# Designing an antibody against ribosomal protein bL21

The target is bL21, a protein of the large subunit of the bacterial ribosome. The site of interest spans several strands and nearby loops.

Target sequence: MSEKQEYAVIACGGKQYQVESGQKLQVERLAGENGSSLLIKEVLLLKSGDSSSVKVGTPFVDGASVTAKIVKQTRGPRTVTFKKKIKQGYTKKQGHRQNLSEILIESINS

Starting antibody Fv: VH: EVQLVESGGGLVKPGGSLKLSCAASGFDDGIYLMSWVRQTPEKRLELVAHILNTFDYRYYPDTVKGRFTISRDNAKNTLYLQMSSLKSEDTAMYYCTRAELLTKTIDYWGQGTTLTVSS VL: DIVMTQSHKFMSTSVGDRVSITCKASQDISTYLAWYQQRPGQSPKLLIYSASNRHTGVPDRFTGSGSGTDFTFTISSVQAEDLAVYYCQQGRSNLLTFGGGTKLEIK

In silico complex, binder last:
Amino acid sequence: MSEKQEYAVIACGGKQYQVESGQKLQVERLAGENGSSLLIKEVLLLKSGDSSSVKVGTPFVDGASVTAKIVKQTRGPRTVTFKKKIKQGYTKKQGHRQNLSEILIESINS
Amino acid sequence: EVQLVESGGGLVKPGGSLKLSCAASGFDDGIYLMSWVRQTPEKRLELVAHILNTFDYRYYPDTVKGRFTISRDNAKNTLYLQMSSLKSEDTAMYYCTRAELLTKTIDYWGQGTTLTVSS
Amino acid sequence: DIVMTQSHKFMSTSVGDRVSITCKASQDISTYLAWYQQRPGQSPKLLIYSASNRHTGVPDRFTGSGSGTDFTFTISSVQAEDLAVYYCQQGRSNLLTFGGGTKLEIK
């Protein structure tokens, strides 16, 4: 791994993601149409290409942001949730598909 | 299950050195702020140092900067605190801790190891 | 440095009573505040994070509230095992700081 590689850790949809420019990733559904740009300011950690160390935010790194594009709105794999009610002695089965956004990381701004 | 187990505490004369270890296990693949937090004989809790469990990041309060070094060996799942130029006010119970990166909330504490700095 | 102040070092109460412990920050910390319980001879353990959220496995009688600079930790019905020192801690900065602790004594 190159020490000159630039990356960030962002908070998005209650989860944390390590990202770098050019990366596609799936996150919790975001508002916007396919092709929409968004600016993510909740940057928890930033590694710039010229630094051997990272900056950790308090809670967010001041002046840092990540520019991303919504590639498509999608749905995750179907998951099945089982609920067991001990006093009632039955099993409940539920299906669920998570609404997701595929995003492309265009730039990490500092 | 997350476990943090400290070792290496003891009695040291002023000006001396000591290295603490913390065996860590049970982590998922998340990004955490690992820390040493000490509890003085007066029962005050104080941050000693931070290190991320991944990435190259360390932080020291001014009270220990230049005297203490936090480090990790991920192959051994072990966190270290190298202490030098020890003073009587460094006498404390030293805890290895894990904190969530966003909120910096400590969700796991080890059992602690005691350092006594005395003539 | 963000100074965290717990104005009462000691509080005495009885089983079944409601008790509240306060914590004040020297500057705005939003909701980046945690509460820890340290029973005699034990390490601290997390009770409340983000000012008001109970950590997994923490009984419903423990609650937290507040934002900004003024925070309150409440035990709605004190149990004998709640004999402990309670600490607040801010996570707004990388220099984590703790309140001085409030020792709860049970009659």

All structures and outcomes here come from computation, not from laboratory measurement. Numbering is sequential along each chain, and each trial is compared with the parent sequence, meaning the best design so far.

## Around CDR-H2 and CDR-L3

Trial 1. Do heavy D56H, heavy Y57M and light R92L confer improved recognition of the target?

Result: No, predicted recognition worsens greatly. In the parent sequence, heavy Asp56 forms a backbone-to-backbone hydrogen bond with target Val54, and heavy Tyr57 rests against target Val54 and Val56. Light Arg92 hydrogen-bonds to the backbone of target Thr58 and lies against Pro59. The variant cannot be placed reliably, and no single replacement can be blamed.

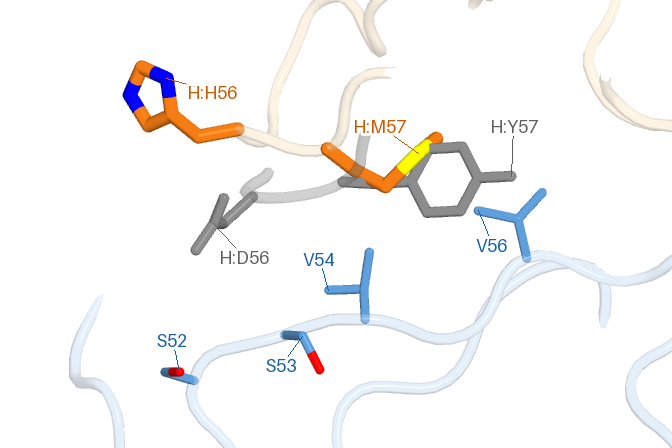
Heavy Y57M and D56H near target Ser52, Ser53, Val54 and Val56, with old side chains gray, new ones orange and target residues blue. These views use one predicted model apiece and draw its polar contacts as dashes; some don't hold up in repeat predictions, and the text doesn't count them.

Trial 2. Should I expect heavy Y57N, heavy L101I and light S93E to boost binding?

Result: No, expect a steep decline. Beforehand, heavy Tyr57 covers two target valines, heavy Leu101 meets target Leu44, and light Ser93 grazes target Thr58. Disturbed nonpolar packing is a plausible cause, but the variant's position is too uncertain to tell.

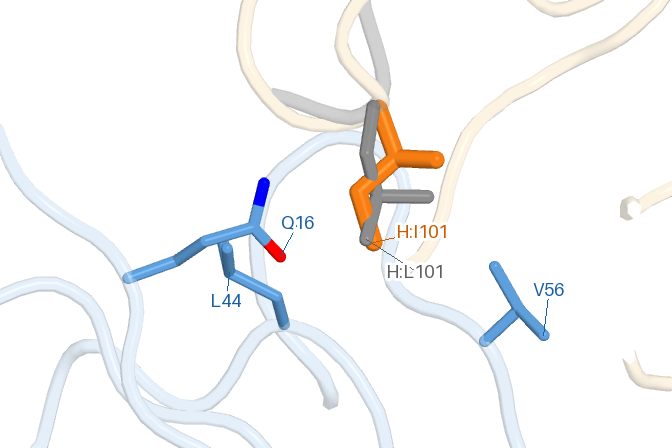
Heavy L101I with target Gln16, Leu44 and Val56.

Trial 3. Would light N94L hurt the binder's grip on the target?

Result: No, it is predicted to improve it, and the replacement is kept. Light Asn94 only skims target Val56, Gly57 and Thr58, whereas leucine settles against Thr58. Its nonpolar side chain may suit the threonine's methyl group better than an amide does.

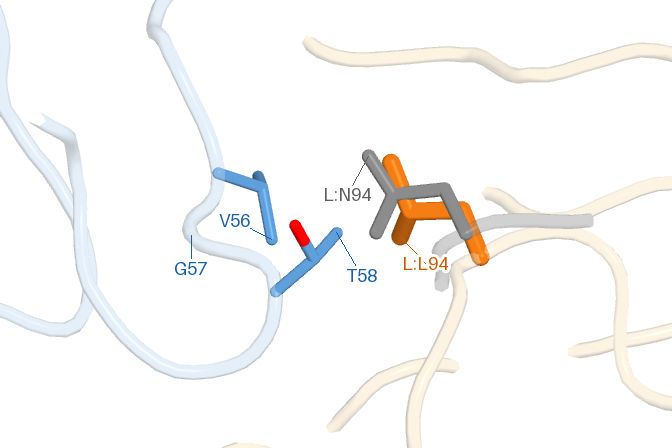
Light N94L with target Val56, Gly57 and Thr58.

## CDR-H3 and the surrounding loops

Trial 4. Is binding better after heavy L101F, or not?

Result: It is predicted to be worse. Heavy Leu101 contacts target Leu44, while phenylalanine also reaches Val9, Leu45 and Val56, and further contacts appear elsewhere. However, heavy Lys104 loses its hydrogen bond to the backbone of target Gly57, and light Leu94 loses its packing against target Thr58. The larger ring may shift the binder at the expense of its hold on this loop.

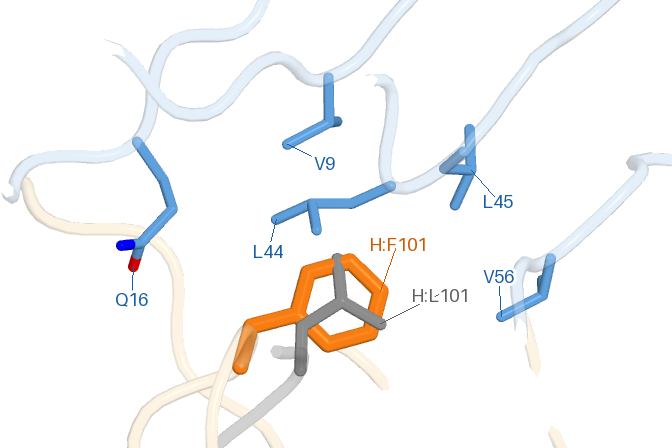
Heavy L101F with target Val9, Gln16, Leu44, Leu45 and Val56.

Trial 5. Do heavy L102T, heavy K104F and light L94N impair binding?

Result: Yes, predicted binding is severely impaired. Heavy Leu102 starts against target Leu44 and Phe60, heavy Lys104 bonds to target Gly57, and light Leu94 meets target Thr58. No dependable arrangement emerges afterward. Undoing the helpful light-chain leucine probably contributes, but the three effects cannot be separated.

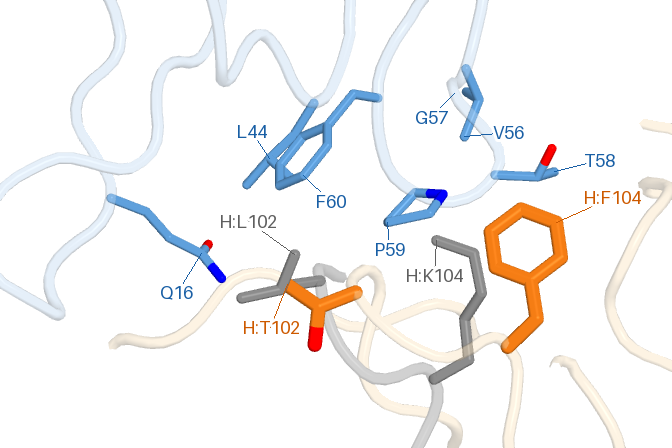
Heavy L102T and K104F with target Leu44 and Val56 through Phe60.

Trial 6. Do heavy D56K, heavy L102F and light R92Y improve recognition?

Result: No, computed recognition is far poorer. Heavy Asp56, now only brushing the target, becomes a lysine against target Ser52, and heavy Phe102 adds target Pro59 to Leu44 and Phe60. Yet light Tyr92 lacks arginine's hydrogen bond to target Thr58, and heavy Leu101 loses target Leu44. These losses may outweigh the added packing.

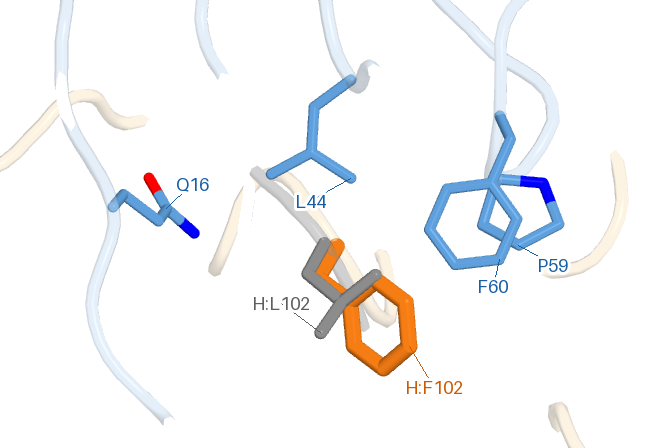
Heavy L102F with target Gln16, Leu44, Pro59 and Phe60.

Trial 7. Should I expect heavy G30M, heavy L102T and light G91S to boost binding?

Result: Yes, a boost is predicted, and all three enter the parent sequence. Neither glycine has a steady target contact, whereas heavy Met30 lies against target Gln16 and light Ser91 grazes target Thr58. Heavy Thr102 keeps target Leu44 but gives up Phe60. New hydrogen bonds run from the backbones of heavy Ile31 and light Arg92 to target Gln16 and Thr58, respectively. These anchors may explain the gain, which belongs to the combination.

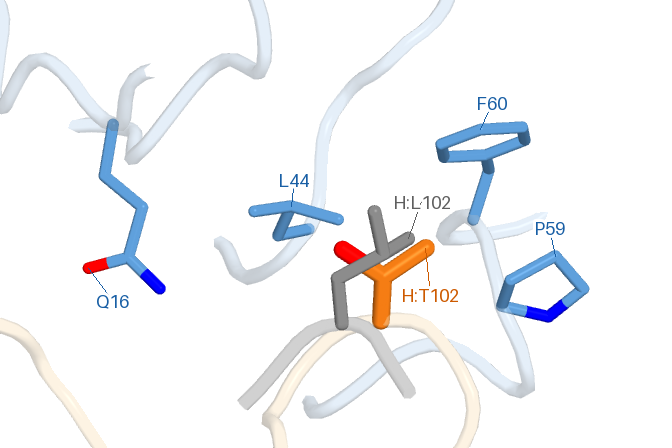
Heavy L102T with target Gln16, Leu44, Pro59 and Phe60.

Trial 8. Would heavy A99L, heavy K104F and light Y32H hurt the binder's grip?

Result: No, the modelled grip improves, and all three are carried forward. Heavy Phe104 trades lysine's hydrogen bond for packing across target Gly57, Thr58 and Pro59. Aromatic rings often sit well on proline and exposed backbone, although this replacement is not tested alone. Light His32 has less contact with target Pro59 than tyrosine does, and heavy position 99 has no steady contact either way. Elsewhere, heavy Leu52 gains target Leu45, while light Arg92 loses one hydrogen bond to target Thr58 but keeps the one from its own backbone.

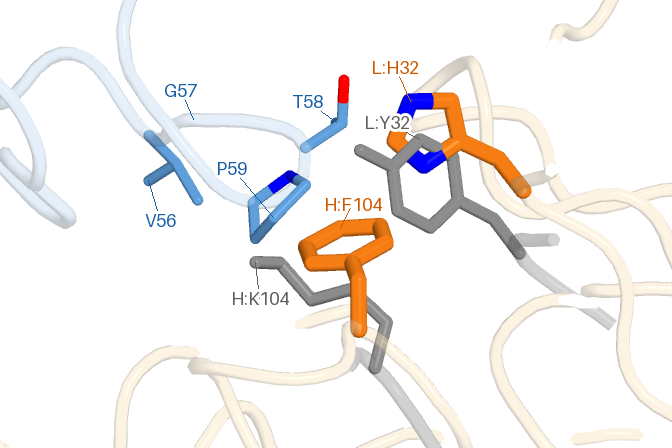
Heavy K104F and light Y32H with target Val56 through Pro59.

## Around target Val56, Leu44 and Gln16

Trial 9. Is binding better after heavy Y57H, light S91A and light R92S, or not?

Result: It is predicted to be much worse. The parent sequence sets heavy Tyr57 against target Val56, with light Ser91 near target Thr58 and light Arg92 bonded to it. Smaller, more polar histidine may cover valine poorly, but the variant has no reliable placement to confirm this.

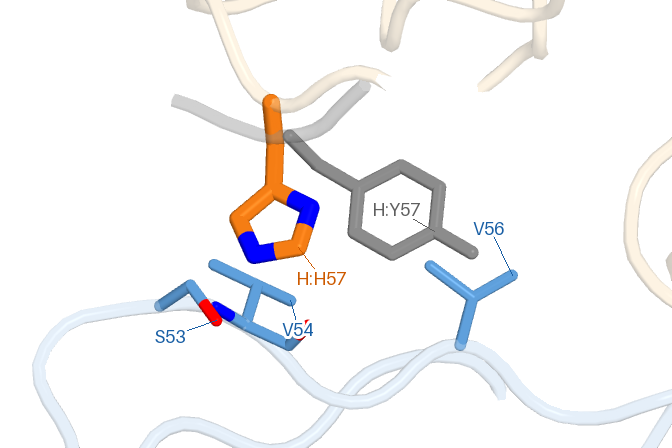
Heavy Y57H, laid onto the parent sequence's pose, with target Ser53, Val54 and Val56.

Trial 10. Does heavy Y57K impair binding?

Result: Yes, computed binding is impaired. Tyrosine's packing against target Val56 gives way to glancing contact with Ser52 and Val54, and heavy Ile31 loses target Val9. A flexible, charged lysine seems a poor substitute for a broad ring on this nonpolar surface.

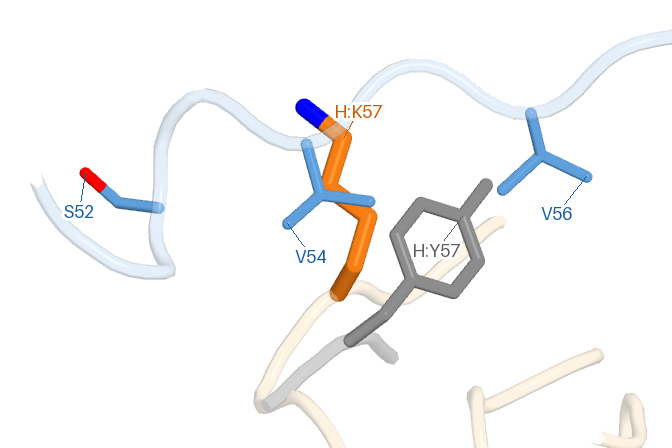
Heavy Y57K with target Ser52, Val54 and Val56.

Trial 11. Does heavy L101R confer improved recognition?

Result: No, predicted recognition falls sharply. Heavy Leu101 nestles against target Leu44 and Leu45, while the arginine variant finds no convincing fit. Burying a charge there is probably costly. Together with trial 4, this suggests that size matters as well as nonpolar character.

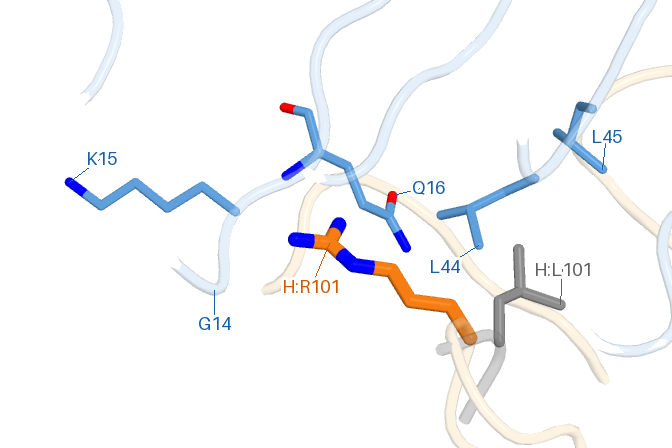
Heavy L101R, laid onto the parent sequence's pose, with target Gln16, Leu44 and Leu45.

Trial 12. Should I expect heavy M30Y to boost binding?

Result: No, expect little change, so methionine stays. Both side chains lie along target Lys15 and Gln16, although with tyrosine heavy Ile31 loses target Val9. Either large side chain apparently covers this spot adequately.

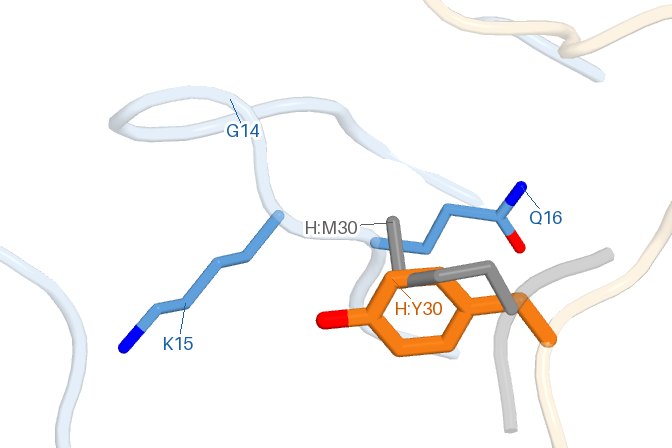
Heavy M30Y with target Gly14, Lys15 and Gln16.

## The target's Thr58 loop and Tyr7 patch

Trial 13. Would heavy F104Q, light H32L and light S93P hurt the binder's grip?

Result: Yes, they are predicted to weaken it greatly. Heavy Gln104 retains target Thr58 and Pro59 but loses Gly57. Light positions 32 and 93 remain marginal contacts, while light Arg92 loses its backbone hydrogen bond to target Thr58. Removing the ring and constraining the backbone with proline could both contribute.

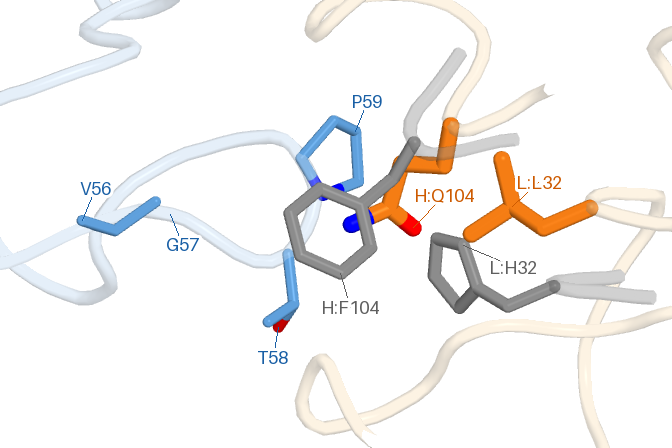
Heavy F104Q and light H32L with target Val56 through Pro59.

Trial 14. Is binding better after heavy F55P, Y57Q and L101I, or not?

Result: It is expected to be far worse. Heavy Phe55 sits among target Tyr7, Val9, Gln18, Leu45 and Val54, while heavy Tyr57 meets target Val56 and heavy Leu101 meets target Leu44 and Leu45. The variant cannot be positioned with confidence, plausibly because removing both aromatic rings strips away much of this packing.

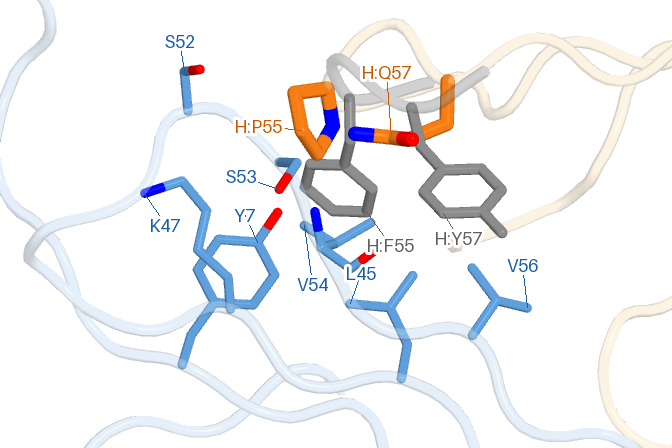
Heavy F55P and Y57Q with target Tyr7, Leu45, Val54 and Val56.

Trial 15. Does light S93A impair binding?

Result: No, predicted binding is left essentially intact, and serine stays. Both residues merely brush target Thr58, suggesting that the serine hydroxyl contributes little.

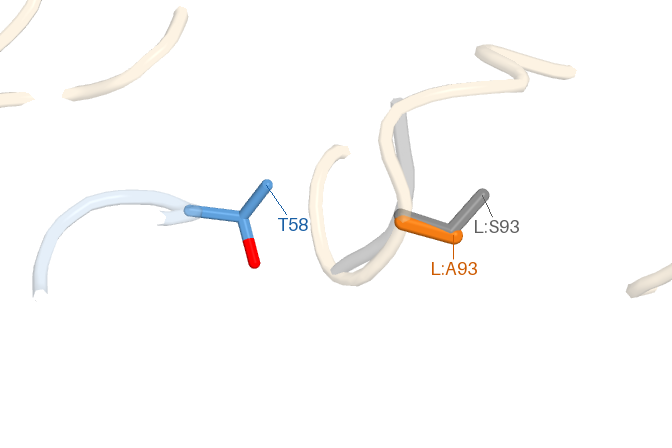
Light S93A with target Thr58.

Trial 16. Do heavy L52I, heavy F55S and light R92K improve recognition?

Result: No, modelled recognition worsens greatly. Heavy Leu52 starts against target Leu45 and Val56, heavy Phe55 covers the patch around target Tyr7, and light Arg92 bonds to target Thr58. The new contacts are uncertain. Serine probably leaves the patch uncovered, though the other replacements may matter too.

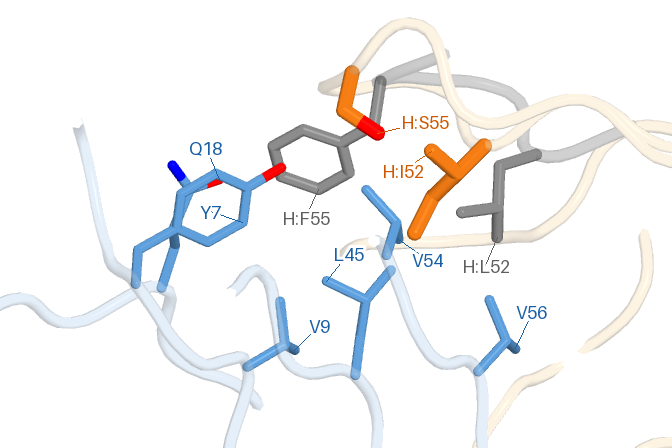
Heavy F55S and L52I with target Tyr7, Val9, Gln18, Leu45, Val54 and Val56.

## The whole interface

The best design carries heavy G30M, A99L, L102T and K104F with light Y32H, G91S and N94L. Its predicted binding is far better than the starting design's, with moderate confidence in the modelled interface.

Final sequence: VH: EVQLVESGGGLVKPGGSLKLSCAASGFDDMIYLMSWVRQTPEKRLELVAHILNTFDYRYYPDTVKGRFTISRDNAKNTLYLQMSSLKSEDTAMYYCTRLELTTFTIDYWGQGTTLTVSS VL: DIVMTQSHKFMSTSVGDRVSITCKASQDISTHLAWYQQRPGQSPKLLIYSASNRHTGVPDRFTGSGSGTDFTFTISSVQAEDLAVYYCQQSRSLLLTFGGGTKLEIK

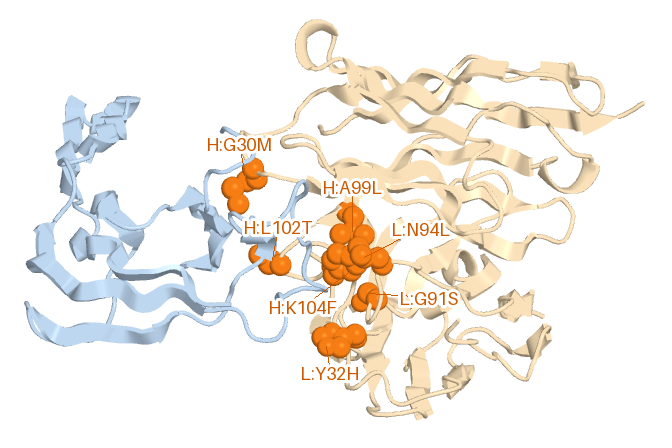
The final complex, with the target pale blue, the binder pale orange and side chains that differ from the start as orange spheres.

The predictions favor nonpolar coverage of target Val9, Leu44, Leu45, Val54 and Val56, using aromatic rings at heavy 55 and 57 and aliphatic side chains at heavy 31, 52 and 101. Along the target's Val56 to Pro59 loop, they favor light Leu94, a backbone hydrogen bond from light Arg92 and, in combination with other replacements, heavy Phe104. Beside target Lys15 and Gln16, heavy 30 accepts methionine or tyrosine, while threonine can suffice at heavy 102 beside target Leu44.

They disfavor positive charge at heavy 57 or 101 and extra bulk at heavy 101, even when it adds contacts. Combined replacements also warn, less directly, against proline at light 93 and against removing the aromatic ring at heavy 55 or 104.